Side-chain choices in an antibody Fv against a CheW-like domain-containing protein

A surface that mixes nonpolar side chains with charges and exposed backbone poses a problem of balance: covering its hydrocarbon is favorable, but stripping water from its polar groups has a cost. The site on this CheW-like domain-containing protein was such a surface, built from strands and proline-rich loops, and the binder was an antibody Fv.

Target sequence: MASETGQPYLKYALFCKETEEEPGGQLVLKDLVDLVRLPPPATESDPGQPVLAEVDLNLVFCIGGASPGPHYLLVAIKAPGIPLEPPPPQQIDWEEGILFQRWIKVFRIPVQREGNHVAAILLDGMPLGEASFLVQFHEDAAPQV

Starting Fv: VH: QVQLQESGPGLVKPSETLSLTCTVSGFPVGKNSWHWVRQAPGKGLEWLGVILHTGRTIYNTPFTSRLTISVDTSKNQFSLKLSSVTAADTAVYYCARFDWIYLDHWGQGTLVTVSS VL: EIVLTQSPDFQSVTPKEKVTITCRASQSAFNFLHWYQQKPDQSPKLLIKHDSILASGIPSRFSGSGSGTDFTLTINSLEAEDAATYYCQQTYSLPFTFGQGTKLEIK

In silico complex, binder last:
Amino acid sequence: MASETGQPYLKYALFCKETEEEPGGQLVLKDLVDLVRLPPPATESDPGQPVLAEVDLNLVFCIGGASPGPHYLLVAIKAPGIPLEPPPPQQIDWEEGILFQRWIKVFRIPVQREGNHVAAILLDGMPLGEASFLVQFHEDAAPQV
Amino acid sequence: QVQLQESGPGLVKPSETLSLTCTVSGFPVGKNSWHWVRQAPGKGLEWLGVILHTGRTIYNTPFTSRLTISVDTSKNQFSLKLSSVTAADTAVYYCARFDWIYLDHWGQGTLVTVSS
Amino acid sequence: EIVLTQSPDFQSVTPKEKVTITCRASQSAFNFLHWYQQKPDQSPKLLIKHDSILASGIPSRFSGSGSGTDFTLTINSLEAEDAATYYCQQTYSLPFTFGQGTKLEIK
């Protein structure tokens, strides 16, 4: 058991394919994703077609240590080769006495190139941490893309 | 329209405390985050620190022992105090609003000279 | 701390030329890299936010791009009013930092 005091912090952040809530309120994360293998592109991409695939994932993260009152949450995605503008910050409210809050955010993440695809989590304009997965192109990959 | 205006003494003696105030109009100072940036003559921009809507302050490392940023919501102002100043603290001081992404409004800046 | 290094420090330019200014970050700033223009005796003015997005009211001759730790500001057809000092800034990691600046002058 840990009680968080002081400044906000990221307790965890993970990519997974599914989540499920069990009786009693516990969250189950299914199919944690660290690596995604895709078939290599058949030919070089047309400049007007930069996205080779989209990966549907849940980002599950938990923040502790925030003071009561309004806060501004932002999740920014960085995908190699793709300029992505972050959405506007989401106002969240932190009630007195709440130790932790958890979010499950569903993303369709575009893939153009191999490399790390990263979600950065910010509260009140301050980065708390990141979650990521690596994309590799592999001849033997047979994903349902 | 959101506007920011710096005010305070233009001359401060070495070893004393530099004190500036930024008056905010068109937006409640308690609802956002507020930054100080300075620029020494002929030099680049240097970020000093921020005060968040929660009251939390974060200062750039060289200033952690000397810098205080505070908010007065009744006057819709935020302030900077920099203690133990030297000639190296001579600069134009800017206040700015951070909209949680970038510094979207800046004051006009005020020159503070540290001289005996 | 993310150090931003601009290149060049100074450039003397003829009107109508294309100008390229680079900013290299010591570690990833994600897409929280912004560009400011500062004319003499004025406060900085936002030109480009998030690597490549023009701020409101900025002429289309300005553009930005970035990849990982390498970012570029381009002025496609320089005008006399563009003589200024240009700064990149990151707002991803505290302390927020600025590049050292690039001064453009008109020949």

All structures and effects on binding were computed, and none was measured. Residues are numbered sequentially along each chain, not by an antibody convention.

1. Bearing light-chain p.Ile53Leu, the Fv was predicted to bind about as strongly as the starting design. In CDR-L2, isoleucine lay against target Glu85, and leucine did the same. Moving the branch point of the aliphatic side chain reached no new partner, and isoleucine was kept.

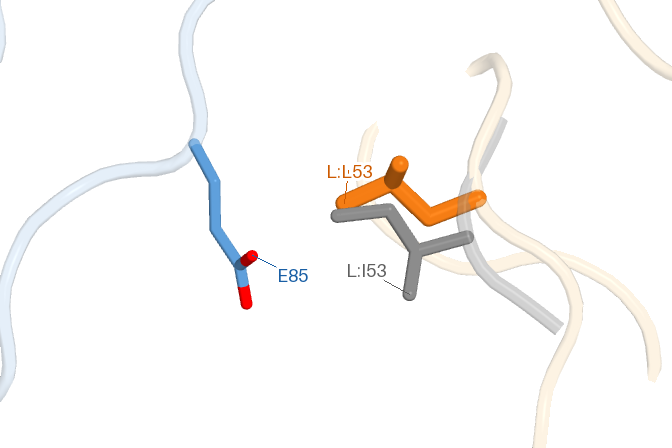
Light-chain p.Ile53Leu beside target Glu85, with the old side chain in gray, the new one in orange and the target in blue. In every panel, a dashed line is a polar contact in that particular model; the discussion ignores those that don't recur across predictions.

2. Light-chain p.Leu94Trp appeared to impair modelled binding. The CDR-L3 leucine rested on target Met126, a natural pairing of nonpolar side chains. The tryptophan variant could not be placed reliably, so crowding by the larger indole was only a possible explanation. Leucine stayed.

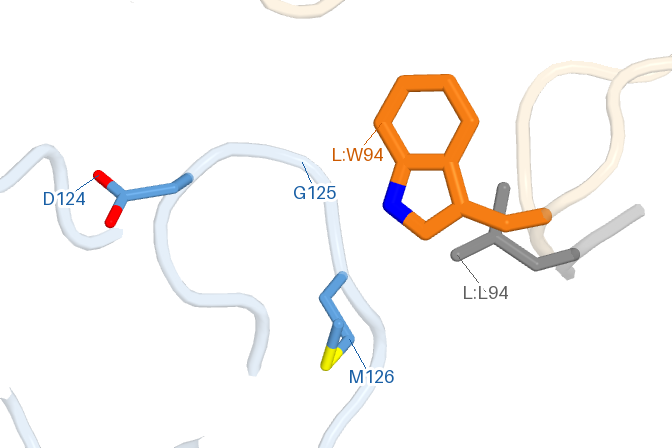
Light-chain p.Leu94Trp with target Asp124, Gly125 and Met126.

3. I judged heavy-chain p.Thr54Leu a loss for predicted binding. This CDR-H2 threonine only grazed target Ser67, His71 and Asp124, and the leucine variant gave no dependable structure of the complex. A small hydroxyl-bearing residue may have suited these polar neighbors better than a larger hydrocarbon. The mutation was dropped.

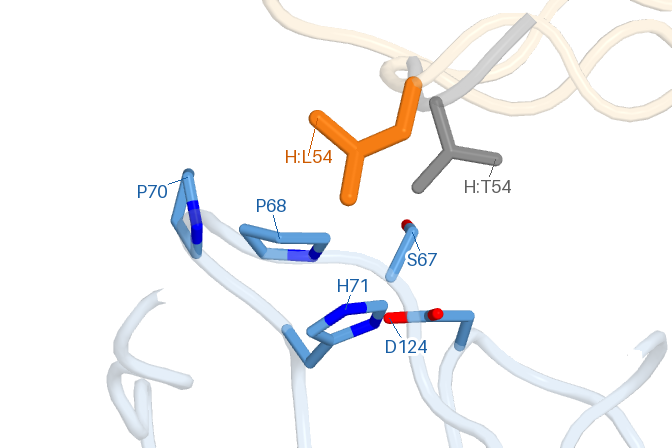
Heavy-chain p.Thr54Leu, laid onto the earlier design's pose, with target Ser67, Pro68, Pro70, His71 and Asp124.

4. Light-chain p.Ile53Phe left the computed hold on the target far tighter than that of the starting design. Where isoleucine had met only target Glu85, phenylalanine lay along Pro83, Leu84 and Glu85. Elsewhere, light-chain Phe30 gained contact with target Ile77 and lost a backbone hydrogen bond to target Lys78. Broader coverage of the loop by a flat, nonpolar ring probably explained the gain. This became the best design so far.

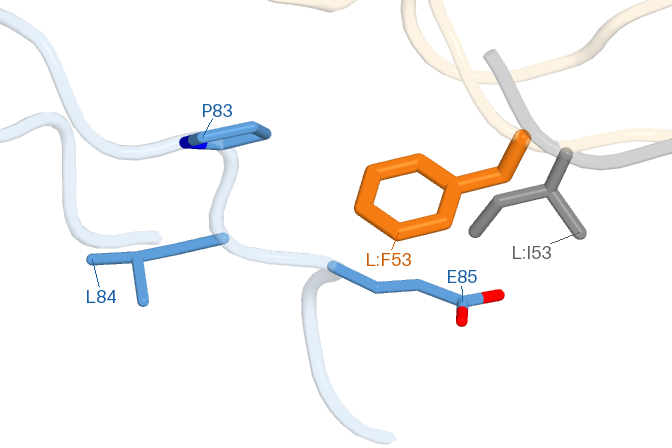
Light-chain p.Ile53Phe with target Pro83, Leu84 and Glu85.

5. With light-chain p.Phe30Trp, the Fv was predicted to bind far less strongly than the best design so far. The CDR-L1 phenylalanine covered target Ala76, Ile77, Lys78, Val118 and Ala120. Tryptophan gave up Ile77, added Ala119 and Glu130, and hydrogen-bonded to that glutamate. Meanwhile, heavy-chain Arg56 lost target Gln7, and light-chain Tyr92 lost target Ala120. The bulky indole may have made its new contacts by shifting the rest of the interface, and it was not kept.

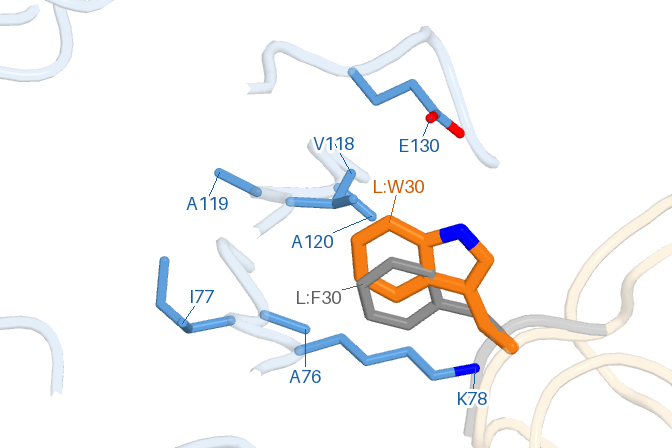
Light-chain p.Phe30Trp among target Ala76, Ile77, Lys78, Val118, Ala119, Ala120 and Glu130.

6. Heavy-chain p.Trp100Phe appeared to have little effect on predicted binding. Tryptophan in CDR-H3 touched target Tyr72, Pro89 and Asp124, while phenylalanine kept Tyr72 and Asp124 and exchanged Pro89 for Gly125. The smaller ring seemed an adequate substitute but offered no advantage, so tryptophan remained.

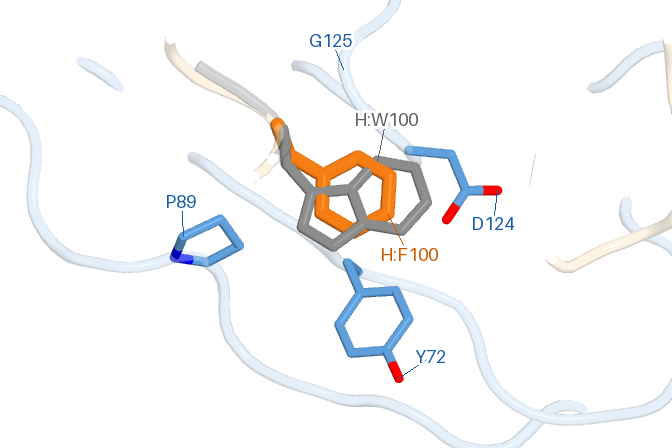
Heavy-chain p.Trp100Phe with target Tyr72, Pro89, Asp124 and Gly125.

7. I counted light-chain p.Phe53His a large loss for modelled binding. Phenylalanine had spanned target Pro83 to Glu85, but histidine retained only Glu85. Light-chain His50 gained contact with that glutamate, while light-chain Lys49, in the framework, lost its salt bridge to it. The smaller, more polar imidazole was probably a poor cover for this loop, and phenylalanine was retained.

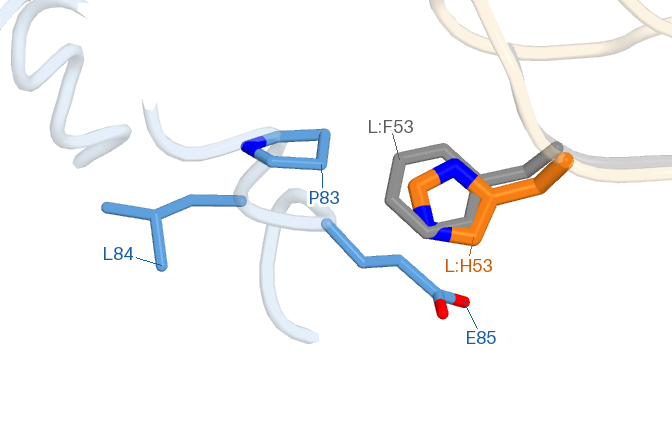
Light-chain p.Phe53His with target Pro83, Leu84 and Glu85.

8. Light-chain p.Phe53Tyr left the predicted hold far looser than in the best design so far. Tyrosine preserved the packing against target Pro83, Leu84 and Glu85 and added hydrogen bonds to their backbone. Target Lys78 also gained packing from light-chain Asn31 and a salt bridge from light-chain Asp51. These contacts did not explain the loss, although removing water from the hydroxyl may have cost more than its bonds returned. Phenylalanine again stayed.

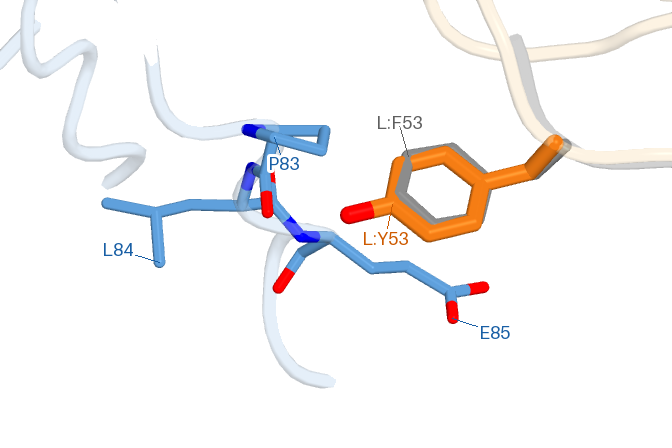
Light-chain p.Phe53Tyr with target Pro83, Leu84 and Glu85.

9. Carrying heavy-chain p.Phe98Asn, the Fv bound with essentially unchanged computed strength. The CDR-H3 phenylalanine lay against target Gly125, whereas asparagine made no persistent contact with the target. That the ring could be removed so cheaply suggested that its contact contributed little. The best design so far kept phenylalanine.

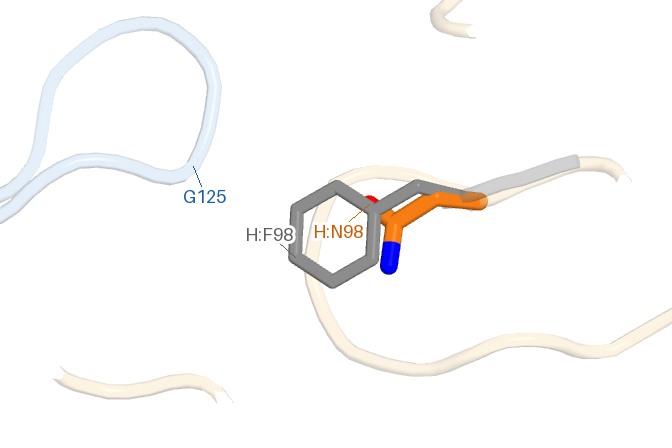
Heavy-chain p.Phe98Asn beside target Gly125.

10. Light-chain p.Phe32Tyr appeared to impair predicted binding severely. This CDR-L1 phenylalanine sat on target Leu74, Ala76 and Leu122, whose side chains offered no hydrogen-bond partner. No trustworthy placement emerged for the variant, but a hydroxyl pushed into that patch would plausibly have been both crowded and deprived of water. The mutation was discarded.

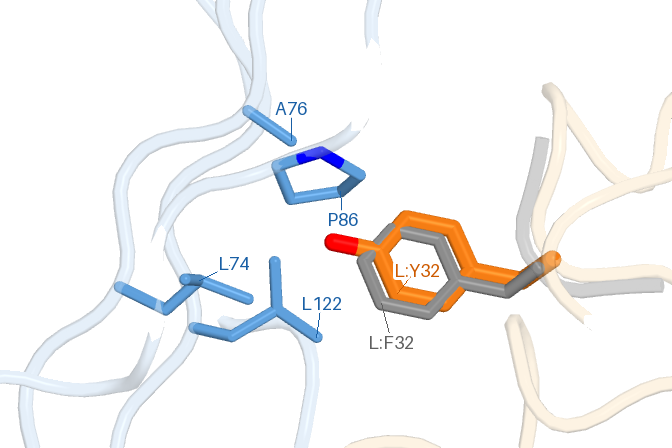
Light-chain p.Phe32Tyr with target Leu74, Ala76, Pro86 and Leu122.

11. I judged light-chain p.Phe30Met a gain for predicted binding. Methionine kept the ring's contacts with target Lys78, Val118 and Ala120, though not those with Ala76 and Ile77, and neighboring light-chain Asn31 gained a hydrogen bond to the backbone of target Ile77. A flexible, nonpolar side chain may have let CDR-L1 settle more comfortably against the strands. This became the best design so far, carrying light-chain Met30 and Phe53.

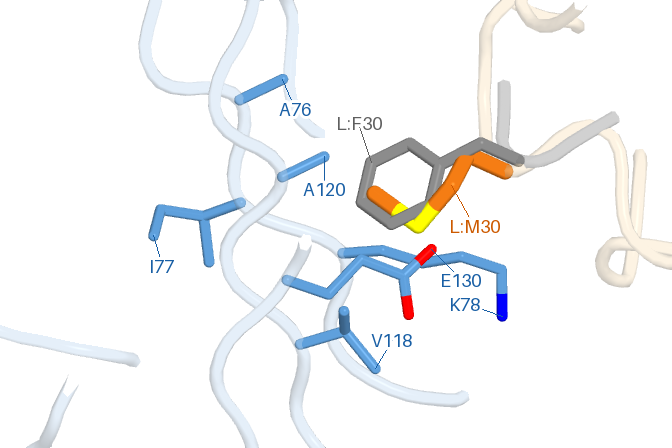
Light-chain p.Phe30Met among target Ala76, Ile77, Lys78, Val118, Ala120 and Glu130.

12. Light-chain p.Met30Asp loosened the modelled hold relative to the best design so far. Aspartate still touched target Lys78 but lost Val118 and Ala120. Light-chain Asn31 gained packing on target Lys78 while losing a hydrogen bond to the backbone of target Leu84, and light-chain Tyr92 lost target Ala120. A nearby lysine apparently could not compensate for placing a short carboxylate over nonpolar surface. Methionine was kept.

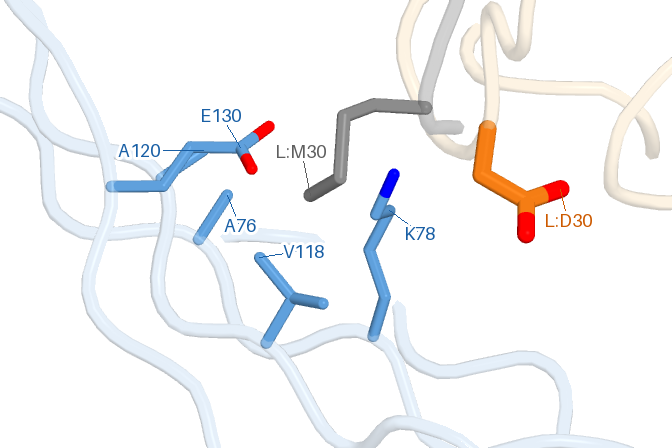
Light-chain p.Met30Asp with target Ala76, Lys78, Val118, Ala120 and Glu130.

13. Bearing heavy-chain p.Trp100His, the Fv was expected to bind about as strongly as the best design so far. Histidine kept target Tyr72 but relinquished Pro89 and Asp124. Heavy-chain Arg56 gained target Pro8 and heavy-chain Phe98 gained target Met126, perhaps offsetting those losses. Every ring tried here reached Tyr72, which may have been the contact that mattered. Tryptophan remained.

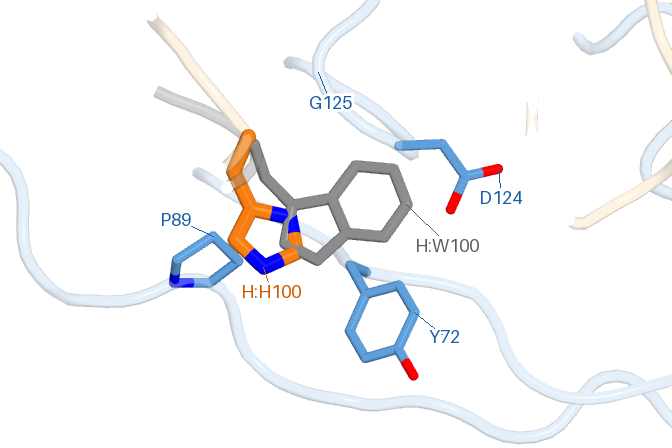
Heavy-chain p.Trp100His with target Tyr72, Pro89, Asp124 and Gly125.

14. Heavy-chain p.Ile101Thr appeared to improve computed binding. The CDR-H3 isoleucine merely brushed target Leu74 and Pro89, and threonine brushed only Leu74, so direct contacts did not account for the gain. A smaller, more polar residue that was still beta-branched may have suited the antibody loop itself. The mutation joined the best design so far.

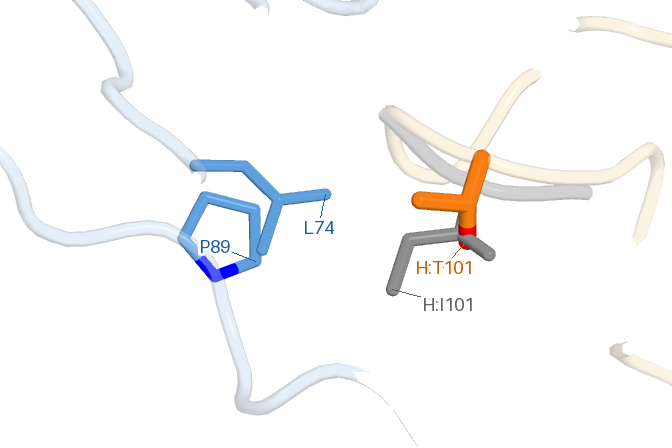
Heavy-chain p.Ile101Thr with target Leu74 and Pro89.

15. I counted light-chain p.Phe53Arg a loss for predicted binding. Arginine lay against target Glu85 and formed a salt bridge with it, but abandoned Pro83 and Leu84. Light-chain Lys49 lost its own bridge to that glutamate, while light-chain Asn31 gained contact with target Pro86. One ion pair seemed simply to have replaced another at the price of nonpolar packing, and phenylalanine was retained.

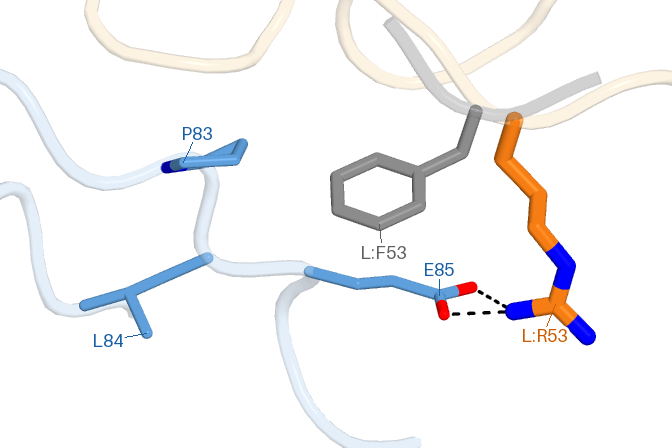
Light-chain p.Phe53Arg with target Pro83, Leu84 and Glu85.

The best design overall was design 14, which combined light-chain p.Phe30Met + p.Ile53Phe with heavy-chain p.Ile101Thr. Its interface was modelled with confidence, and its predicted binding was far better than that of the starting Fv.

Final Fv: VH: QVQLQESGPGLVKPSETLSLTCTVSGFPVGKNSWHWVRQAPGKGLEWLGVILHTGRTIYNTPFTSRLTISVDTSKNQFSLKLSSVTAADTAVYYCARFDWTYLDHWGQGTLVTVSS VL: EIVLTQSPDFQSVTPKEKVTITCRASQSAMNFLHWYQQKPDQSPKLLIKHDSFLASGIPSRFSGSGSGTDFTLTINSLEAEDAATYYCQQTYSLPFTFGQGTKLEIK

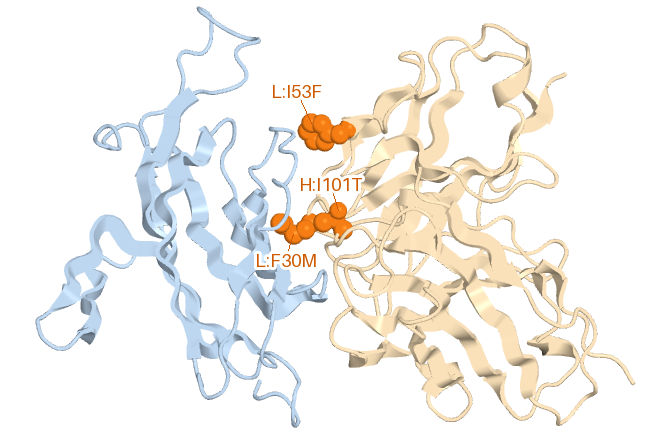
The whole final complex, with the target in pale blue, the binder in pale orange and the side chains that differ from the start as orange spheres.

Against this target, the predictions favored closely fitted nonpolar side chains on the light chain: Phe53 along target Pro83 to Glu85, Phe32 on target Leu74, Ala76 and Leu122, a flexible Met30 against target Ala76, Lys78 and Val118, and Leu94 on target Met126. Polar links, never varied directly, accompanied this packing. They joined light-chain Asn31 to the backbone of target Ile77 and Leu84, light-chain Lys49 to target Glu85, light-chain Tyr92 to target Glu130, and heavy-chain His53 to the backbone of target Pro70. On the heavy chain, the predictions favored threonine over the larger aliphatic residues tried at positions 54 and 101, accepted different rings at position 100 against target Tyr72, and tolerated loss of the ring at position 98.

They disfavored tryptophan at light-chain positions 30 and 94, aspartate at 30, a ring hydroxyl at 32 or 53, and histidine or arginine at 53. At light-chain positions 30 and 53, a nonpolar side chain of suitable shape was predicted to serve better than one that brought its own hydrogen bond or salt bridge.